The starting design was a 118-residue nanobody (VHH) directed at a lipocalin-like domain-containing protein from an unclassified Flavobacterium. The model could not place it on the target with confidence, so it began without a defined interface. All structures and effects described here were computed, with outcomes judged at the predicted interface, and none was measured.

Target sequence: MKRIISILILSSFLSFIACKNSTENEIRNKYIAEWKSTKKPIPYTATLKINNDNTYDFFSGACMSRSNSKGKWRIENDTIILNSFKPKNCCFLIVFGGNCEKYGKIGENHMFKKSFKDCDLKTEDLYDVFENTKFYIKNEKLVFKKSKVNDCQDLEEWNNDFVLGKTSMK

Starting nanobody: QVQLQESGGGLVQPGGSLRLSCIASGRGVSRKRMGWFRQVPGKERTFVSGISWTGVITYYVNSVKGRFTISRDRAKNTVYLQMNSLKPEDTAVYYCAALDVPAKRWYWGQGTQVTVSS

A model of the two together, with the target as the first chain:
């Protein structure tokens, strides 16, 4: 009788753990993909790859601009949160969405900072900085969740409407 | 918010030269990458040349390298495109463009016509 009760209790506990892990995997699987902006001849192209190993790769570019970023991601309350690694090379830092408190206001003379103090910039390379930057899925699209620190941007087109679609969805 | 005004277009013979100017005004123009695009009727607008906000880094499409030179006067918020050895295939409307890299947004001028013909 005690062994049968213990087996039933352990079986219930294992079933609860399996259900929880399945739900977490379902949320993760919604985000694990390659996400791209709509490709046009002139607009800024962006690609965000969310990898199964809790890393991401970000690339954005246009004819005369190229930036990238790498880092880690996690899920919090059905939202994906990105944090970039520190860049290894000398480059200009671009805060994704802007951050008036840390990197100055967009439109001010000190918006861009170097990745290392007094380093030499050969190419004006850019690095996108993600700092607890949040995205969520709405209508099968990955949507940037703007926060208070992003309000200093002089960029109406990029407010709450930075939106990416899956490349494998048709 | 950002305004771009081109000038310097016109009619020129093959092998001739023109200098385009673009005066930029508005918030943060000194920190934008600037460039020139061109458009032939019925076709999409294509990249010609670009320059970083410092003026140190320049970009050219292969068909204009060695013939066109982009430069920037930061004090005047003006970008120049010196076009030498002009060919009939350079005939287009030339647009000044500004790129706000953090915003990932383009700003455009009204365009200036360049015509290269005998």
């Amino acid at each position: 009788m005690k062994r049968i009760i213990s087996i039933l209790i352990l079986s219930s506990f294992l079933s609860f753990i399996a259900c929880k892990n399945s739900t977490e995997n379902e949320i993760r699987n919604k985000y694990i993909a390659e996400w791209k902006s709509t490709k046009k001849p002139i607009p800024y192209t962006a690609t965000l790859k969310i990898n199964n190993d809790n890393t991401y790769d970000f690339f954005s570019g246009a004819c005369m601009s190229r930036s990238n970023s790498k880092g880690k991601w996690r899920i919090e309350n059905d939202t994906i949160i990105l944090n970039s690694f520190k860049p290894k090379n000398c480059c200009f830092l671009i805060v994704f969405g802007g951050n008036c408190e840390k990197y100055g206001k967009i439109g001010e003379n000190h918006m861009f900072k170097k990745s290392f103090k007094d380093c030499d910039l050969k190419t004006e390379d850019l690095y996108d900085v993600f700092e607890n930057t949040k995205f969520y899925i709405k209508n099968e699209k990955l949507v940037f969740k703007k926060s208070k620190v992003n309000d200093c941007q002089d960029l109406e087109e990029w407010n709450n409407d930075f939106v990416l679609g899956k490349t494998s969805m048709k | 918010q950002v305004q771009l005004q081109e000038s310097g277009g016109g009619l020129v013979q093959p092998g001739g030269s023109l200098r385009l100017s673009c005066i930029a005004s508005g918030r943060g123009v000194s920190r934008k990458r600037m460039g020139w695009f061109r458009q032939v009727p019925g076709k999409e607008r294509t990249f010609v040349s670009g320059i970083s906000w410092t003026g140190v880094i320049t970009y050219y499409v292969n068909s204009v390298k060695g013939r066109f030179t982009i430069s920037r006067d930061r004090a005047k918020n003006t970008v120049y495109l010196q076009m030498n050895s002009l060919k009939p295939e350079d005939t287009a409307v030339y647009y000044c463009a500004a790129l706000d890299v953090p915003a990932k947004r383009w700003y455009w001028g009204q365009g200036t016509q360049v015509t290269v013909s005998s």

Residues were numbered sequentially along each chain, not by an antibody scheme. Every mutation was in the nanobody, and each candidate was compared with its parent, the best design up to that point.

## Candidate 1: G50L and L99F

G50L in CDR2 and L99F in CDR3 together lowered computed binding. Both added hydrophobic bulk, but neither parent nor candidate had a reliable pose, so no contact could account for the decline.

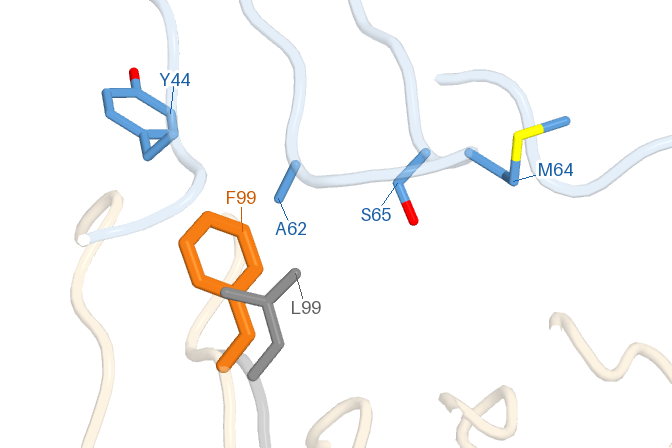
L99F is shown near target Y44, A62, M64 and S65, with the old side chain in gray, the new one in orange and target residues in blue. Only one of the repeated predictions is pictured each time, with dashes for its possible hydrogen bonds; the discussion ignores those that don't recur across predictions.

## Candidate 2: G50R and S52N

With G50R and S52N, both in CDR2, the nanobody was less likely to bind, by the model. A long cationic side chain replaced glycine, and an amide replaced a small hydroxyl. The placement remained uncertain, and the two effects could not be separated.

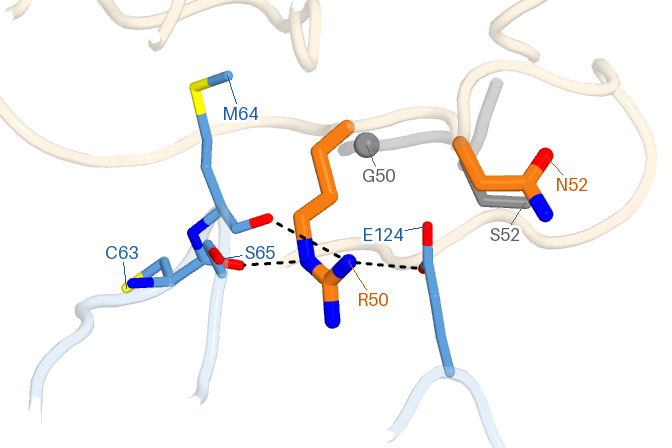
G50R and S52N are shown with target C63, M64, S65 and E124.

## Candidate 3: L99T

Computed binding went down with L99T alone. Threonine is shorter and more polar than leucine and branches closer to the backbone. Any of these differences could have mattered at the base of CDR3, but there was no dependable pose to distinguish them.

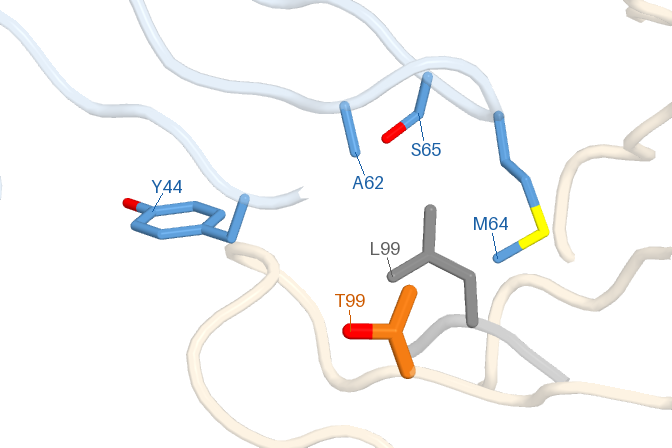
L99T is shown beside target Y44, A62, M64 and S65.

## Candidate 4: R33T and Y107R

Pairing R33T in CDR1 with Y107R in CDR3 reduced computed binding. The pair moved a positive charge from one loop to another and removed an aromatic ring. No interface was resolved that could explain the result.

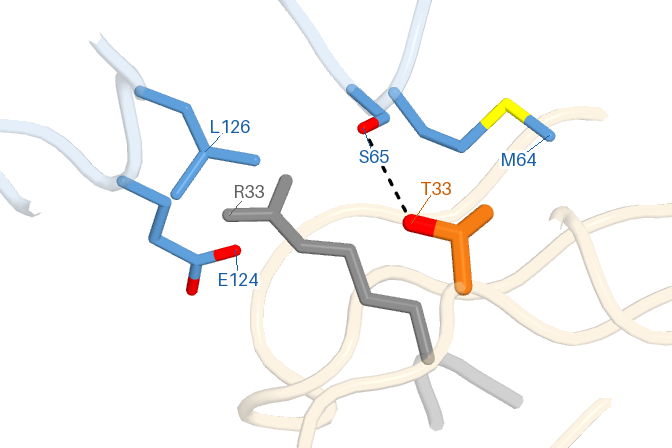
R33T is shown with target M64, S65, E124 and L126.

## Candidate 5: D100G

D100G made binding less likely, by the model. It removed a carboxylate from CDR3 and probably made the loop more flexible, although the uncertain pose left the cause open.

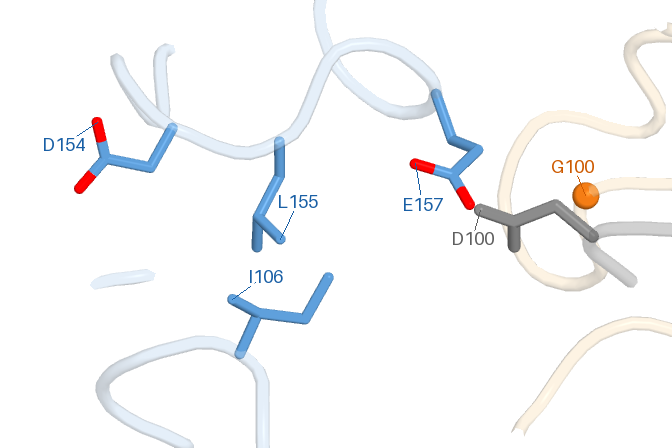
D100G is shown near target I106, D154, L155 and E157.

## Candidate 6: R31Y

R31Y in CDR1 left computed binding about the same. Where the arginine had no assignable contacts, the tyrosine packed against target E108, N109 and F112. It also hydrogen-bonded to the backbone of E108 and N109 and to the N109 side chain. These contacts brought no overall advantage, and the mutation was not kept.

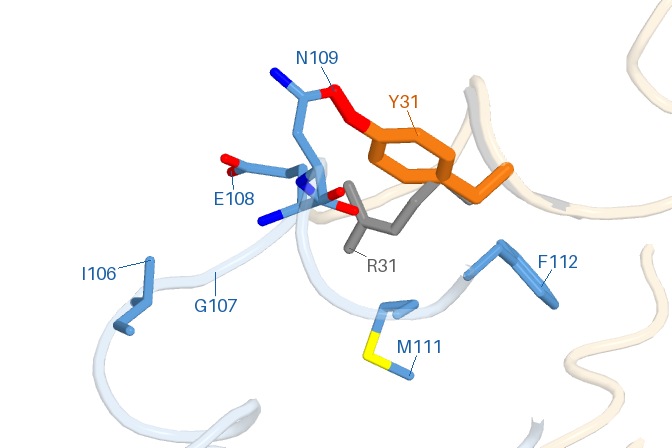
R31Y is shown with target I106, G107, E108, N109, M111 and F112.

## Candidate 7: Y59K and L99Y

Computed binding fell when Y59K in CDR2 was combined with L99Y in CDR3. One position exchanged a ring for a flexible charged chain, while the other gained a ring. The model settled on no placement, and neither mutation could be singled out.

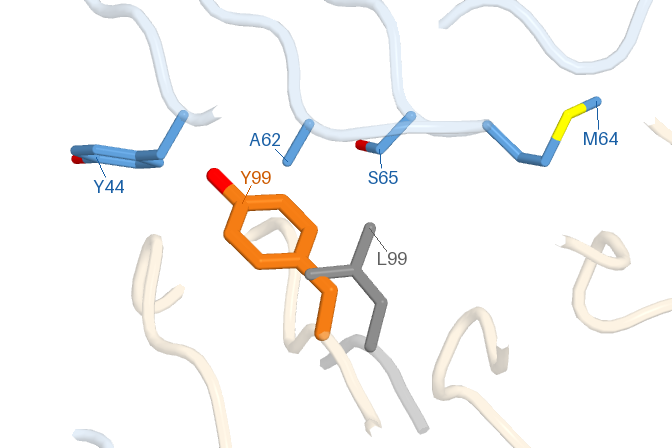
L99Y is shown beside target Y44, A62, M64 and S65.

## Candidate 8: I57W

I57W in CDR2 made no appreciable difference to computed binding. The indole lay against target T123 and E124, whereas the isoleucine had not been reliably placed. A larger hydrophobic surface at this polar loop was evidently not enough, and the starting design remained the parent.

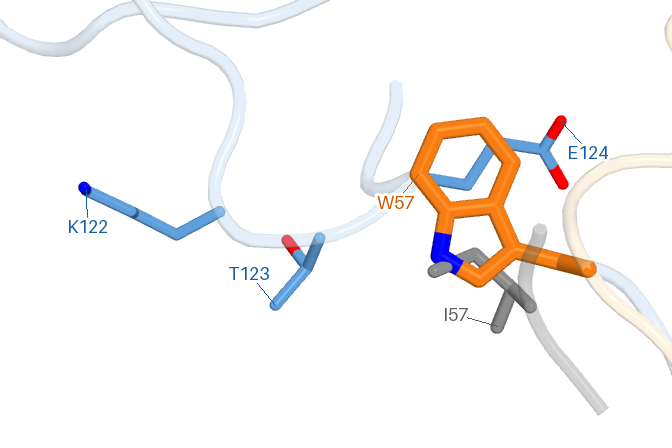
I57W is shown with target K122, T123 and E124.

## Candidate 9: P102E

P102E in CDR3 raised computed binding by a large margin. The proline-containing parent had no dependable pose, but the glutamate packed against target I94, F112 and W158. These neighbors are hydrophobic and no salt bridge was seen, so charge pairing was an unlikely explanation. Replacing proline frees a backbone NH and relaxes the loop geometry, which may have let CDR3 fit the target. This candidate became the parent.

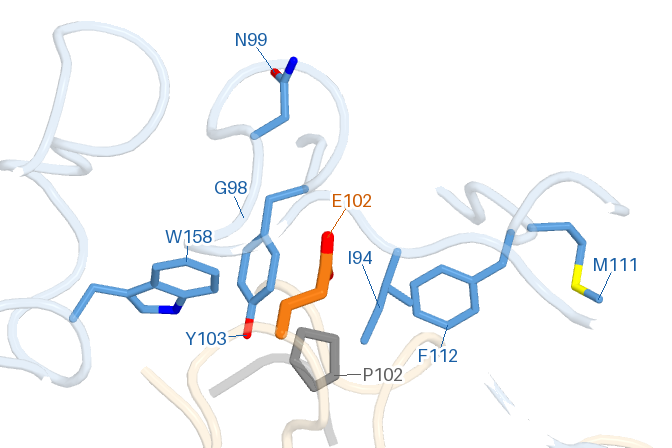
P102E is shown with target I94, G98, N99, Y103, M111, F112 and W158.

## Candidate 10: R33Y and I57E

R33Y in CDR1 and I57E in CDR2 left the nanobody far less likely to bind, by the model. In the parent, R33 hydrogen-bonded to the backbone of target M64 and E124, and I57 packed against target T123. The candidate adopted a different pose, in which Y33 only grazed target Y103 and G107, and E57 rested on target E108. A rigid ring at 33 or a negative charge near target E124 might have disfavored the original arrangement, but neither was tested alone.

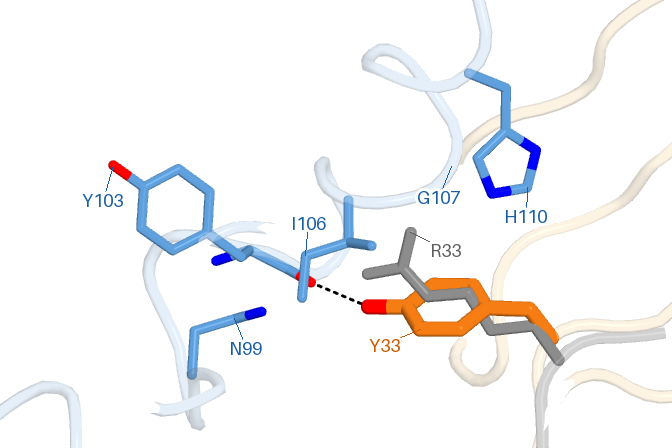
R33Y is shown with target N99, Y103, I106, G107 and H110, with the old binder overlaid on the new pose.

## Candidate 11: L99R

Computed binding dropped sharply with L99R. The leucine had packed against target Y44, and with arginine the model no longer found a reliable pose. Since threonine had also fared worse, as had the pairs containing phenylalanine or tyrosine, this position appeared to suit a medium-sized aliphatic side chain.

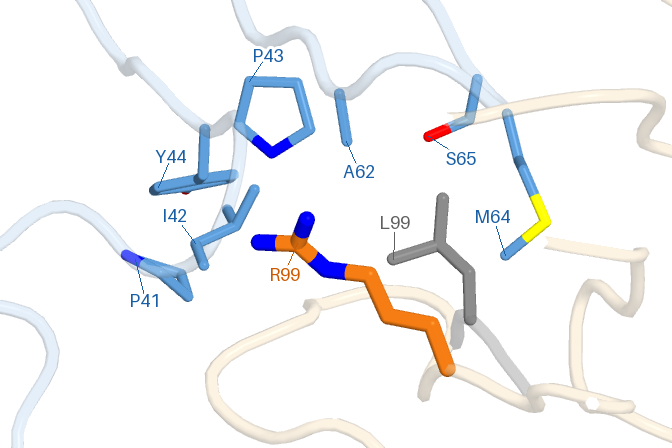
L99R is shown near target P41, I42, P43, Y44, A62, M64 and S65.

## Candidate 12: T54N and K104F

T54N in CDR2 with K104F in CDR3 lowered computed binding. T54 had packed on target E124 and hydrogen-bonded to it through both backbone and side chain, whereas N54 kept only the side-chain bond. K104 had lain among target Y44, F58, S60, F96 and F162 and formed a salt bridge with D128. F104 packed against target F96, G97, F144 and F162 but could not pair with the aspartate. Nanobody F37 and L99 also lost their packing on target I42 and Y44, respectively.

Lysine plausibly suited this site because its hydrocarbon chain could lie against the rings while its amine reached the acid. Its share of the outcome was not isolated.

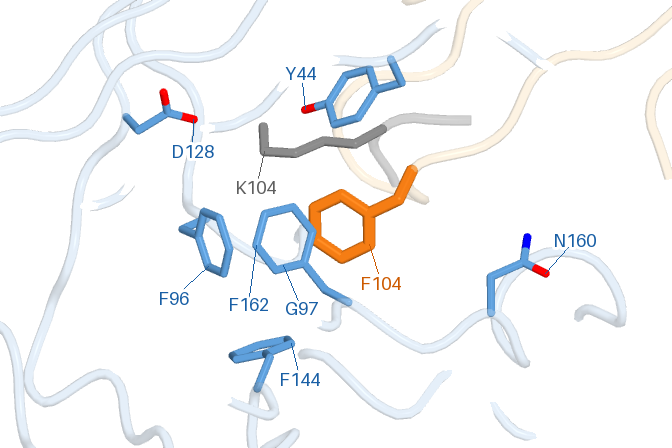
K104F is shown with target Y44, F96, G97, D128, F144, N160 and F162.

## Candidate 13: S52D

By the model, S52D in CDR2 made binding much less likely. The serine had packed against target E124 and hydrogen-bonded to it, while the aspartate held no persistent contact. Replacing a hydrogen-bond donor with a negative charge probably repelled the glutamate. The pose shifted: nanobody K32 gained a salt bridge with target E157, but nanobody R27 lost its contacts with target G104 and its salt bridge with D154.

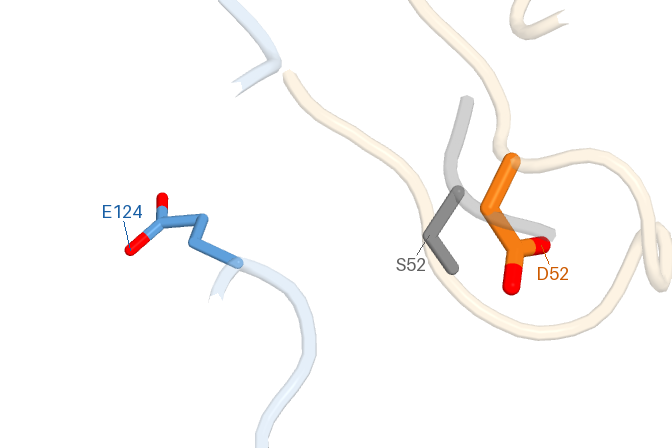
S52D is shown with target E124.

## Candidate 14: V56R and A103L

Computed binding went up with V56R in CDR2 and A103L in CDR3. V56 had made no lasting contact, whereas R56 hydrogen-bonded to the backbone of target L121 and formed a salt bridge with E124. A103 had touched only target W158, and the larger leucine also reached G97 and E157.

Elsewhere, nanobody R31 gained packing on target K102, and K32 exchanged a hydrogen bond to target Y103 for a salt bridge with E157. Nanobody E102 left target W158 and gained a hydrogen bond to the V95 backbone. Better charge pairing, fuller packing or both could have produced the gain. Both mutations were carried into the new parent.

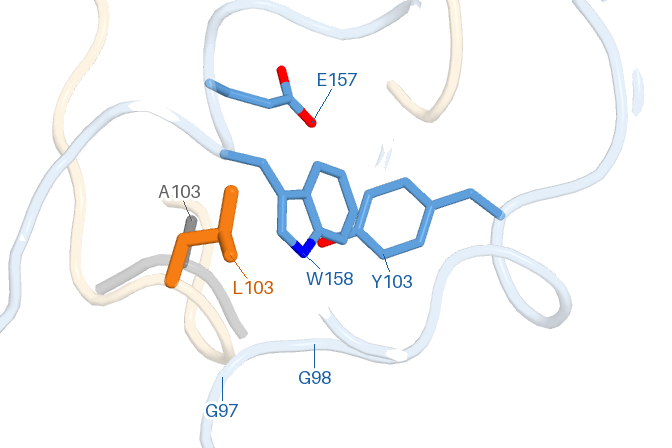
A103L is shown with target G97, G98, Y103, E157 and W158.

## Candidate 15: E102P

E102P, which restored the original proline, caused a steep fall in computed binding. The glutamate had packed against target I94, V95, G98 and F112, hydrogen-bonded to the V95 backbone and made a backbone-to-backbone hydrogen bond with G97. With proline, the pose became uncertain despite R56 and L103. This supported the inference that CDR3 needed a shape or hydrogen-bonding ability here that proline could not supply.

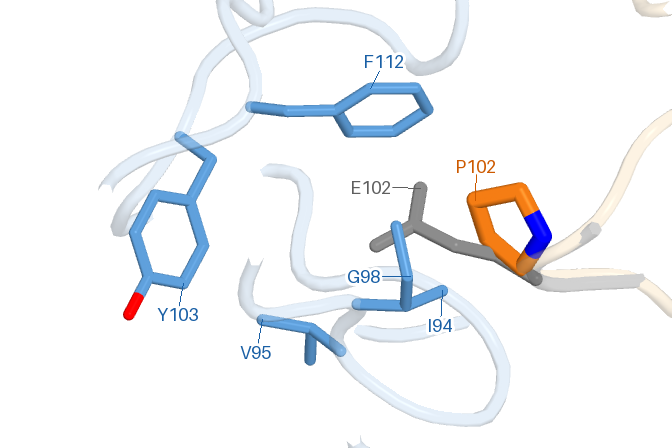
E102P is shown with target I94, V95, G98, Y103 and F112.

## Candidate 16: R33P and W53I

R33P in CDR1 together with W53I in CDR2 made the nanobody more likely to bind, by the model. R33 had hydrogen-bonded to the backbone of target M64 and E124 and packed on M64 and L126, while P33 merely brushed M64 and S65. W53 had packed against target F92, M111 and F112. I53 kept the latter two and added a hydrogen bond from its backbone to target E124.

Nanobody R31 gained packing on target M111 and lost it on K102, and nanobody F37 reached target P43. The salt bridges from nanobody K32 and R56 disappeared. Smaller side chains may have allowed a closer fit, but the contacts did not clearly explain the gain. Both mutations were kept.

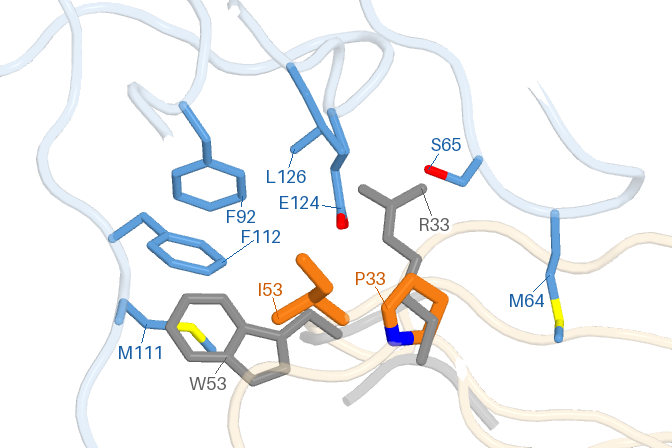
W53I and R33P are shown with target M64, S65, F92, M111, F112, E124 and L126.

## Final design

Candidate 16 was the best design overall, carrying R33P, W53I, V56R, P102E and A103L. Its computed binding was far above that of the start, and its interface was predicted with confidence.

Final nanobody: QVQLQESGGGLVQPGGSLRLSCIASGRGVSRKPMGWFRQVPGKERTFVSGISITGRITYYVNSVKGRFTISRDRAKNTVYLQMNSLKPEDTAVYYCAALDVELKRWYWGQGTQVTVSS

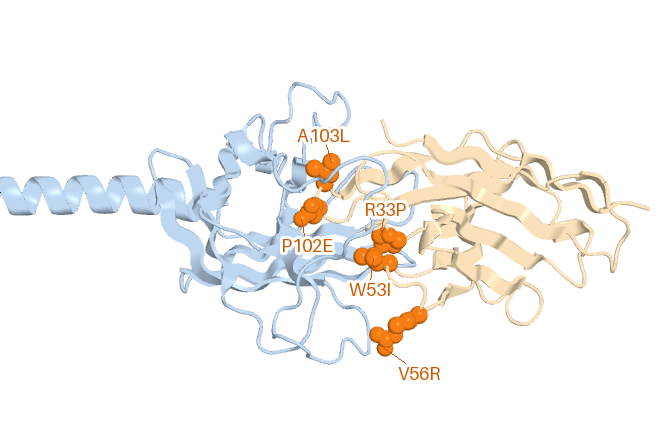
The whole final complex is shown with the target in pale blue, the binder in pale orange and the side chains that differ from the start as orange spheres.

## What the predictions favored

The predictions favored a CDR3 that combined hydrophobic packing with hydrogen bonds to the target backbone. Nanobody V101 and E102 covered target I94 and F112, with E102 also bonding to V95 and G97. Glutamate was strongly preferred to proline at 102, although no other residue was tried. Nanobody L103 packed against target W158, and K104 reached among aromatic residues to target D128, a site that appeared to suit a long, positively charged side chain. Leucine remained the preferred residue at 99.

In CDR2, the favored design met target E124 with small hydroxyl side chains at 52 and 54. Isoleucine at 53 covered target M111 and F112, and arginine at 56 bonded to the target L121 backbone. In CDR1, R27, S30, R31 and K32 hydrogen-bonded along the target loop from K102 to E108. Nanobody F37, R45, W106 and W108 gathered around target I42, although these residues were never varied.

The clearest features to avoid were proline at 102, an acid at 52, and arginine or threonine at 99. Evidence against mutating G50, T54 or K104, like the evidence for P33, I53, R56 and L103, came only from paired mutations. Removing the aspartate at 100 in favor of glycine was also disfavored, and larger aromatic surfaces at 31 or 57 gave no predicted benefit in the starting design.